Substitutions in a minibinder against a bacterial glutathione S-transferase

The target was a glutathione S-transferase from a Rhodospirillaceae bacterium.

Target sequence: MKLHTSLTSPFGYKCRFAVRVAGLEDRVETVEADTKSEALRALNPLSKVPTLELDDGRVVINSPLIAAYLAEQAGNSDLYPTDKAEKWDVLYLEALADGMIEAGVLVFYESLRPEGEKSPAWVEKQQAKIKMALGVFEAKTKDFGDTPHIGLLSLAAGLSWFDRRDVVGNWHADHPNLSAWLDRFMENDFWID

Starting minibinder: GEIRKEAKKMTIEQLLDAIRYYKARYNESTENHMIYDNLINVYRRMYYRAGGSVDELRAILAQ

Predicted structure:
């Protein structure tokens, strides 16, 4: 299988972590993708990364679906808990992290627009979503546990991307527990620098 | 890794100097952009945790 992504994609980073946690490194090749290329558009009509190309030429798109597919291919993995109620808690954390990252991506792309085309009010709305989500994660940090499930992989990918991109500035200052958690989480064997 | 452990011991000024150094190497390089970008990210993360100025970092990275 081929995972089409870029080195700077937070959702691609999430899926690269998911491949390692699922123990699928020997079955999934990471392929550098250009979101402007005809080759990527032919695989994914939305021209987005990550895109998982299967061996039979079928495609899985969106990081939540890619993660679920990888978990199914692995059979028994840490990506999703077997307990039904716990699974929905994990899915909540993934959805909140993905939504926070998406707001950050929107801020980032707005920063690339010509000055006369930027909307400060729209940027403020996206940054407010990030602030509220970070506050929820800060409060929940003590309950995360040690299992690197997809909710925590998405969160770690997003926070690491915030350190790389200037969409939220210094998020560590107001979120000391989350910052310390990420520092410990980066010591896992599946972590990609 | 070992670089992350070393960076945790550094002062804000030392972290900023490391970022300047690797940004310069990034700008001079045609082959090692990913390596230097990863090193910059290690020091930037610690710089922010230490309370480093966002505006000062933006000035360096805009070079």
């Amino acid at each position: 299988m081929k995972l089409h992504t870029s080195l700077t994609s937070p959702f691609g980073y999430k899926c690269r972590f998911a491949v390692r946690v699922a123990g699928l490194e020997d079955r999934v090749e990471t392929v550098e993708a250009d979101t402007k290329s005809e080759a990527l558009r032919a695989l994914n009509p939305l021209s987005k990364v990550p895109t998982l190309e299967l061996d039979d030429g079928r495609v899985v798109i969106n990081s939540p679906l890619i993660a679920a597919y990888l978990a199914e291919q692995a059979g028994n993995s840490d990506l999703y808990p077997t307990d039904k109620a716990e699974k929905w808690d994990v899915l909540y954390l993934e959805a909140l992290a993905d939504g926070m990252i998406e707001a950050g991506v929107l801020v980032f792309y707005e920063s690339l627009r010509p000055e006369g085309e930027k909307s400060p009010a729209w940027v403020e709305k996206q940054q407010a979503k990030i602030k509220m989500a970070l506050g929820v994660f800060e409060a929940k940090t003590k309950d995360f546990g040690d299992t690197p499930h997809i909710g925590l992989l998405s969160l770690a990918a997003g926070l690491s991307w915030f350190d790389r991109r200037d969409v939220v500035g210094n998020w560590h200052a107001d979120h000391p527990n989350l910052s310390a958690w990420l520092d410990r989480f980066m010591e896992n064997d599946f972590w990609i620098d | 890794g070992e670089i992350r452990k070393e960076a945790k011991k550094m002062t804000i000024e030392q972290l900023l100097d490391a970022i300047r150094y690797y940004k310069a190497r990034y700008n001079e390089s045609t082959e090692n952009h990913m390596i230097y970008d990863n090193l910059i990210n290690v020091y930037r993360r610690m710089y922010y945790r230490a309370g480093g100025s966002v505006d000062e970092l933006r000035a360096i990275l805009a070079q």

The target site spanned helices and loops, with acidic residues (Asp163, Asp166, Asp183, Glu187, Asp193) alongside Leu7, Arg164, Asn170, His172 and Met186. All structures and effects below were predicted by modelling, and none was tested experimentally. Each design was made from, and compared with, the best binder so far, called the reference.

1. Binder Arg45 was changed to Trp and Arg58 to Asn. Arg45 had formed salt bridges with target Asp163 and Asp183, and Arg58 with Asp166. Swapping in the pair was predicted to leave a weaker binder. No reliable pose emerged; removing positive charge opposite these aspartates was a plausible cause.

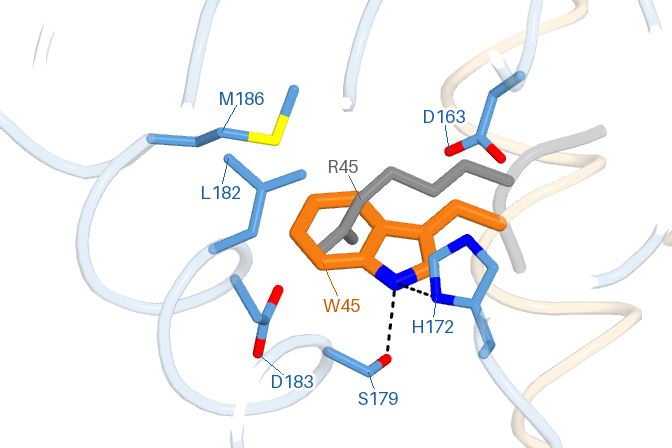
Arg45 to Trp near target Asp163, His172 and Asp183, with the old side chain gray, the new one orange and target residues blue. These views use one predicted model apiece and draw its polar contacts as dashes; a bond that most other predictions lack is treated as absent in the text.

2. Binder Arg44 became Pro and Arg45 became Val. Arg44 had hydrogen-bonded to the target backbone at Asp163 and Arg164, beside the Arg45 salt bridges. Binding-wise, the variant was predicted to be impaired. Its placement was uncertain. Proline may have disturbed helix 3, and valine could not pair with aspartate.

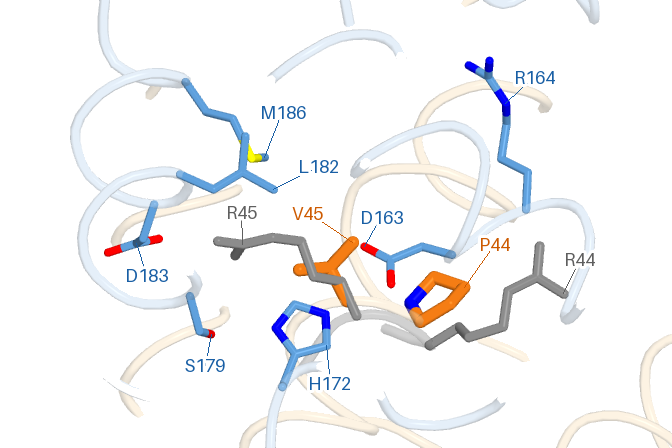
Arg44 to Pro and Arg45 to Val, with target Asp163, Arg164 and Asp183.

3. Binder Arg4, in helix 1, became Phe. It had paired with target Glu187 and Asp193 and hydrogen-bonded to the Met186 backbone. According to the structural model, the substitution decreased binding. The complex was poorly defined, perhaps because a phenyl ring could replace none of those polar interactions.

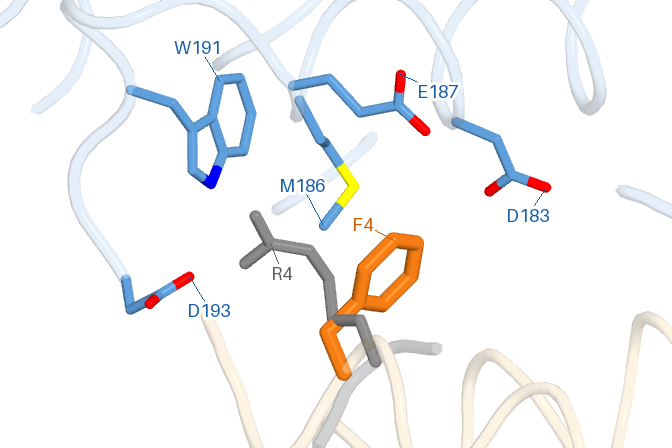
Arg4 to Phe, with target Met186, Glu187 and Asp193.

4. Binder Arg45 became Thr and Tyr48 became Asn. Arg45 had bridged target Asp163 and Asp183, while Tyr48 had rested against Gly169, Asn170 and His172. According to the prediction, the pair made the binder worse at holding the target. No dependable pose resulted, and both shorter side chains probably lacked the original reach.

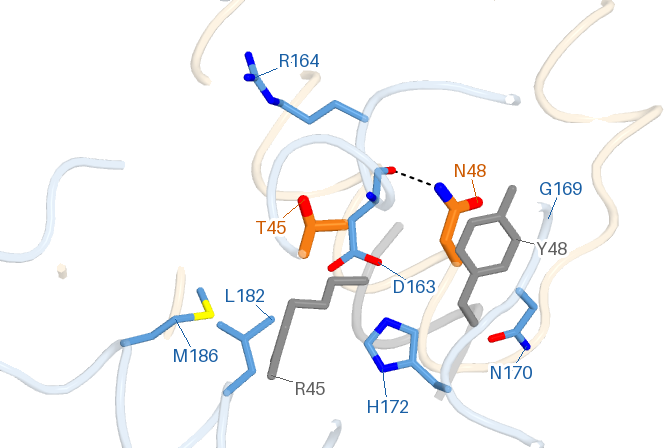
Arg45 to Thr and Tyr48 to Asn, with target Asp163, Asn170 and His172.

5. Binder Arg49 became Asn and Gly52 became Leu. Arg49 had contacted target His172, Ser179 and Asp183; the loop glycine had only grazed Asn170. Swapping these in was expected to weaken the binder. New contacts could not be assigned. A lost salt bridge or a strained loop could have been responsible.

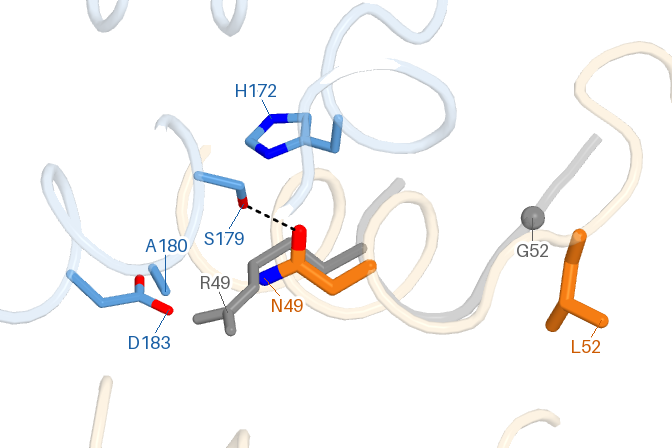
Arg49 to Asn and Gly52 to Leu, with target His172, Ser179 and Asp183.

6. Binder Arg44, which had held the target backbone at Asp163 and Arg164, was changed to Pro alone. Predicted binding was impaired, with no clear pose. This substitution thus sufficed without the valine of design 2, although lost hydrogen bonds could not be separated from helix distortion.

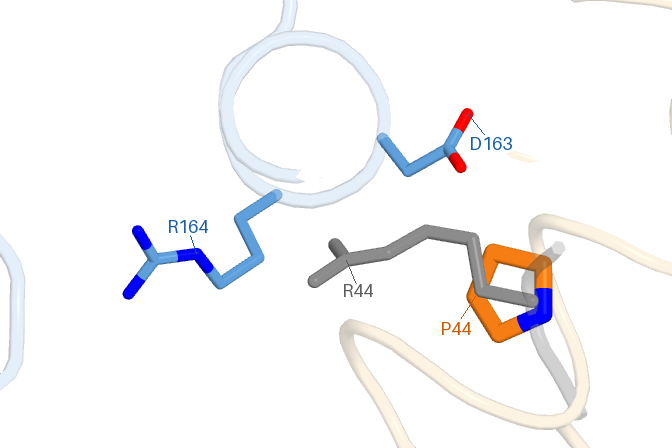
Arg44 to Pro, with target Asp163 and Arg164.

7. Binder Arg4 became Trp, Asp37 became Gln and Arg49 became Asn. All had made salt bridges to the target: Arg4 with Glu187 and Asp193, Asp37 with Arg164, and Arg49 with Asp183. In the structural model, the combination decreased binding. The binder could not be placed reliably, possibly for want of those charge pairs.

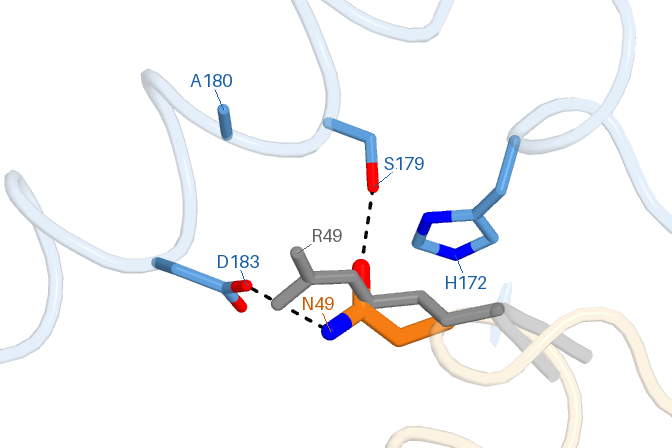
Arg49 to Asn, with target His172, Ser179 and Asp183.

8. Binder Asn41, which had lain against target Arg164 from helix 3, became Lys. According to the prediction, this made the binder far better at holding the target, and it replaced the starting design as the reference. Lys41 hydrogen-bonded to target Ser160 and packed against Asp163 and Arg164. Its length and its charge near Asp163 may have outweighed repulsion from Arg164. Elsewhere, binder Asp37 gained a salt bridge with target Arg165, and binder Arg49 traded its Asp183 bridge for a hydrogen bond to the Ser179 backbone.

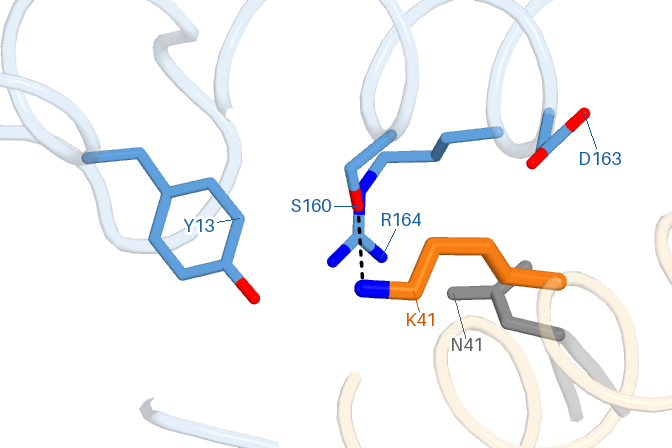
Asn41 to Lys, with target Ser160, Asp163 and Arg164.

9. Binder Gly1 became Pro and Arg58 became Asn. Gly1 had brushed target Asp193, and Arg58 had paired with Asp166. Swapping in both gave a weaker predicted binder. Pro1 remained peripheral and Asn58 scarcely reached Asp166, making the lost salt bridge the likelier cause.

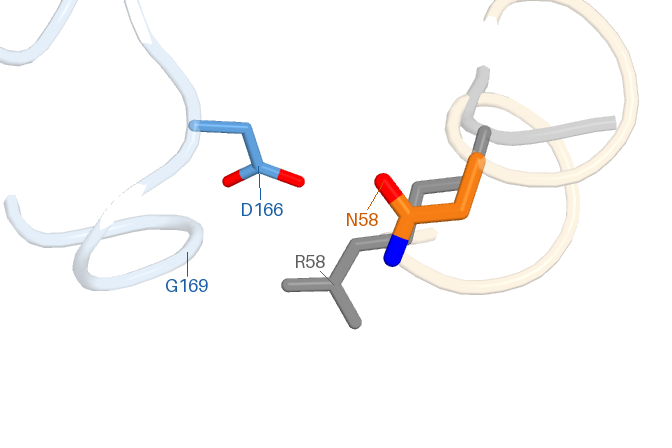
Arg58 to Asn, with target Asp166 and Gly169.

10. Binder Gly1 became Ser and Met46 became Ala. They had made only glancing contact with target Asp193 and Asp183, respectively. Binding-wise, the variant was computed to be improved, and it became the reference. Ser1 stayed marginal and Ala46 had no persistent target contact, so the contacts did not explain the gain.

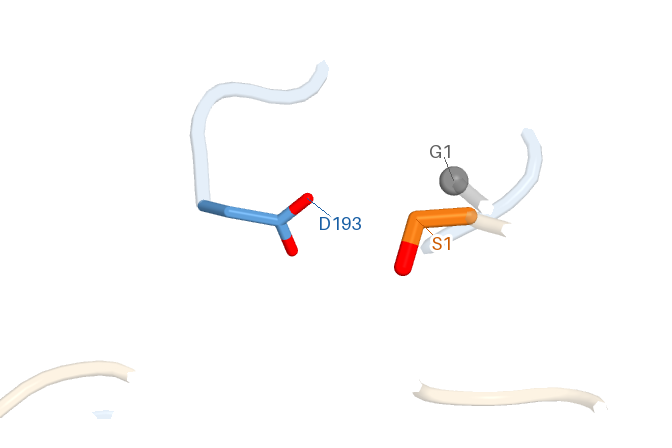
Gly1 to Ser, with target Asp193.

11. Binder Ile12 became Leu, Tyr47 became His and Ile60 became Val. None had touched the target consistently. According to the structural model, the set increased binding, and all three were carried forward. The new residues also lacked steady target contacts. Binder Arg49 regained its bridge to target Asp183, while binder Arg58 lost its packing against Asp166 but kept the charge pair. The benefit was presumably indirect.

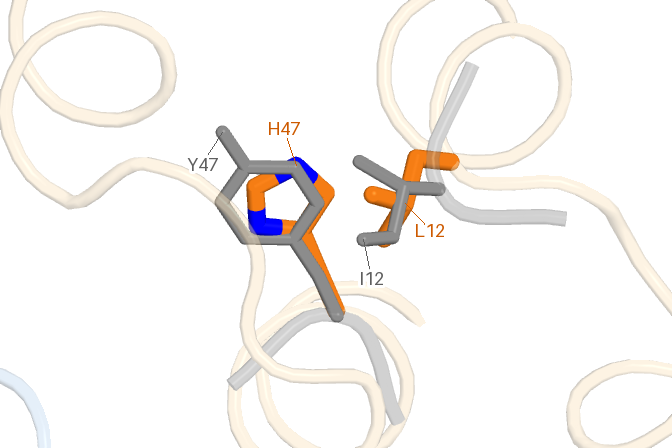
Ile12 to Leu and Tyr47 to His, with no target residue near enough to draw.

12. Binder Arg45 became Gln, Tyr48 became Lys and Arg49 became Asp. The arginines had paired with target Asp163 and Asp183, and Tyr48 had covered Asp163, Gly169, Asn170 and His172. The prediction made this binder far worse at holding the target. It had no trustworthy pose; lost salt bridges, lost aromatic packing and an acid facing Asp183 could all have contributed.

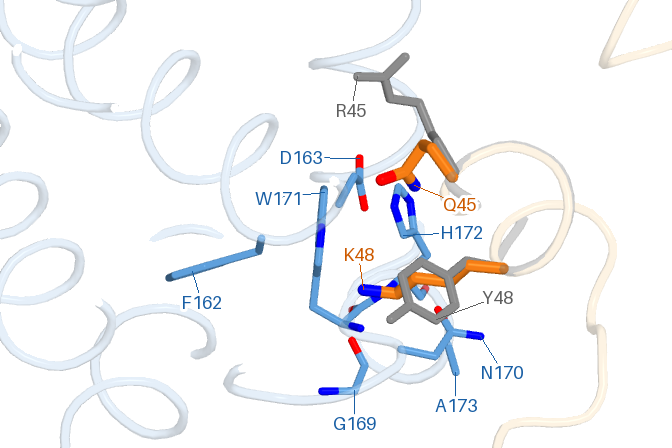
Tyr48 to Lys and Arg45 to Gln, laid onto the reference pose, with target Asp163, Asn170 and His172.

13. Binder Lys41, which had packed against target Asp163 and Arg164, was returned to Asn. Swapping it back was predicted to leave a far weaker binder. Asn41 touched Arg164 and hydrogen-bonded to its backbone, but lost Asp163. Since the reference no longer showed the bond to target Ser160, lysine's reach toward Asp163 seemed the better explanation of its value.

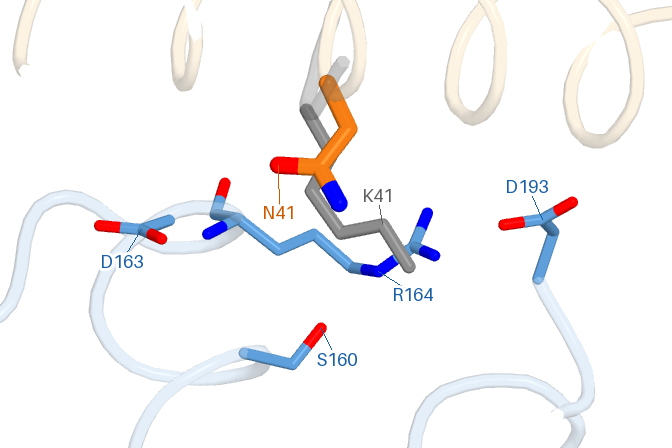
Lys41 to Asn, with target Ser160, Asp163 and Arg164.

14. Binder Met34, which had rested on target Leu7 and Thr8, became Ile. Predicted binding was about unchanged, and the reference was kept. Ile34 retained only Leu7, suggesting that another hydrophobic side chain could serve here.

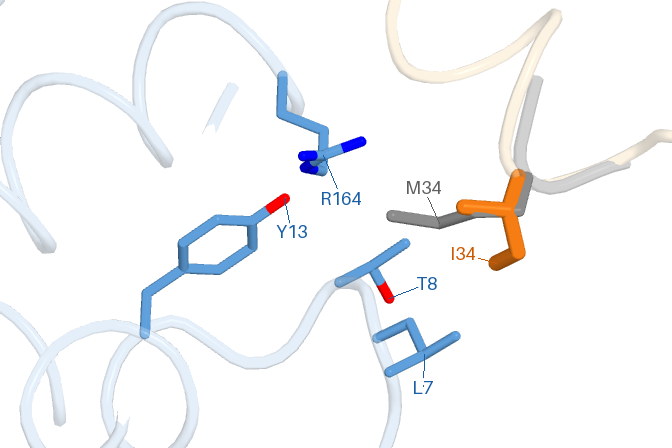
Met34 to Ile, with target Leu7 and Thr8.

15. Binder Lys41 became Asp, Val54 became Ala and Arg58 became His. Lys41 had contacted target Asp163 and Arg164, Val54 had touched Asn170, and Arg58 had paired with Asp166. According to the structural model, the combination greatly decreased binding. The pose was unresolved. An acid beside Asp163 was a likely liability, though its share was not isolated.

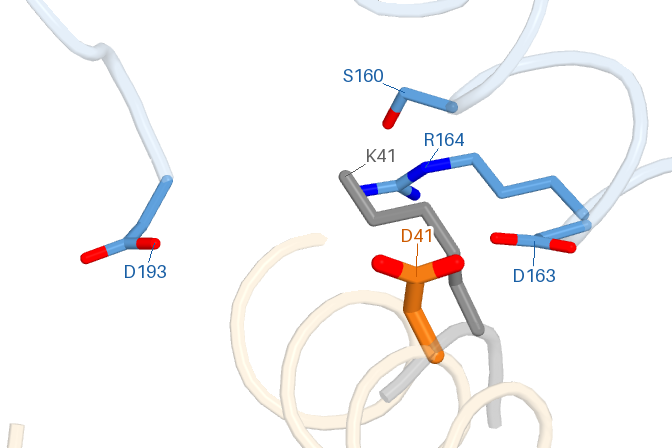
Lys41 to Asp, with target Ser160, Asp163 and Arg164.

16. Binder Arg49 became Lys and Val54 became Thr. Arg49 had engaged target His172, Ser179 and Asp183, and Val54 had met Asn170. According to the prediction, the binder was not appreciably better or worse at holding the target, so the reference stood. Lys49 kept all three partners, probably because it was also long and positive. Thr54 only skimmed Asn170, and binder Lys8 lost its bridge to target Asp183.

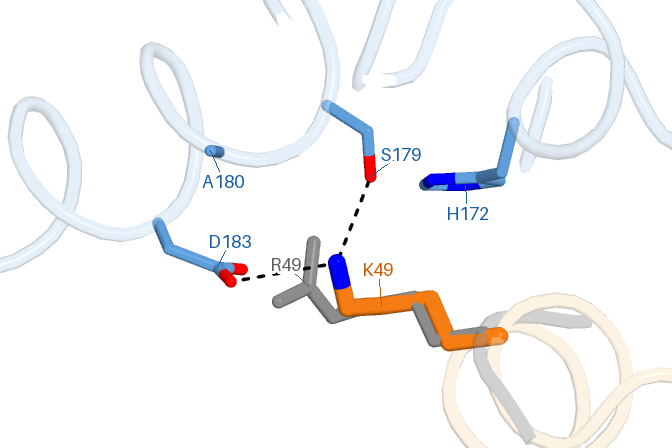
Arg49 to Lys, with target His172, Ser179 and Asp183.

17. Binder Arg4 became Tyr, Arg45 became Asn and Arg58 became Ala. Between them, they had formed salt bridges with target Glu187, Asp193, Asp163 and Asp166. Swapping in all three was expected to leave a much weaker binder. No convincing pose was found, plausibly because charge pairing was removed across the site.

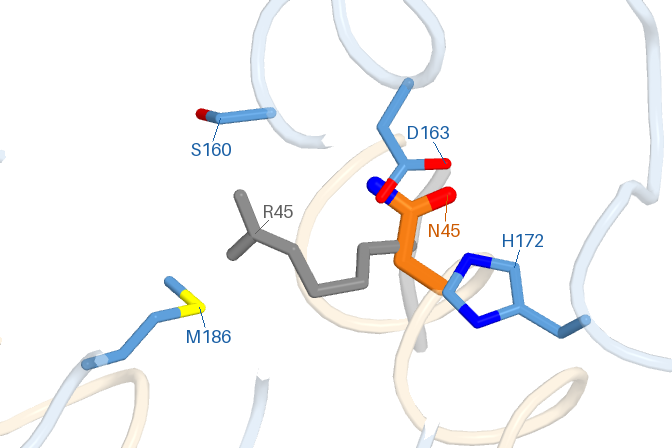
Arg45 to Asn, with target Asp163, His172 and Met186.

Design 11 was the best overall, with a confidently modelled interface and far better predicted binding than the start. It carried Gly1 to Ser, Ile12 to Leu, Asn41 to Lys, Met46 to Ala, Tyr47 to His and Ile60 to Val.

Final sequence: SEIRKEAKKMTLEQLLDAIRYYKARYNESTENHMIYDNLIKVYRRAHYRAGGSVDELRAVLAQ

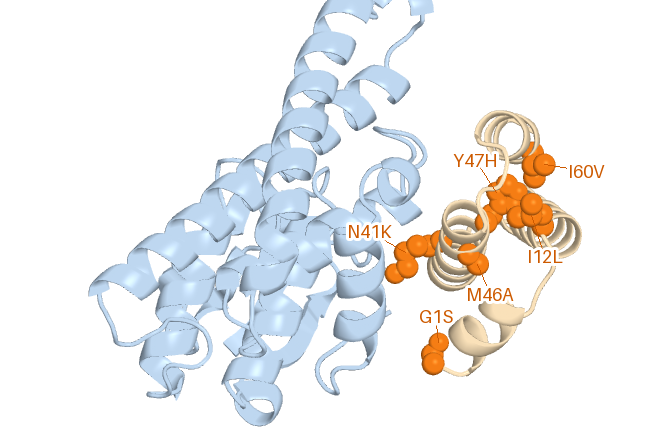
The final complex, with the target pale blue, the binder pale orange and side chains that differ from the start as orange spheres.

The predictions favored long, positive binder side chains facing the target's acids. The clearest case was Lys41 beside target Asp163, supported by substitution in both directions. Binder Arg4, facing Glu187 and Asp193, was also supported by a single substitution. Evidence for binder Arg45 at target Asp163, Arg58 at Asp166, and Arg or Lys at position 49 near Asp183 came only from combined changes.

The favored binder also kept Arg44 on the target backbone, Asp37 opposite target Arg164 and Arg165, and aromatic Tyr48 over target Gly169, Asn170 and His172. Either Met or Ile suited binder position 34. The predictions argued against proline at position 44, Asn or probably an acid at 41, and neutral or acidic replacements for the salt-bridging arginines.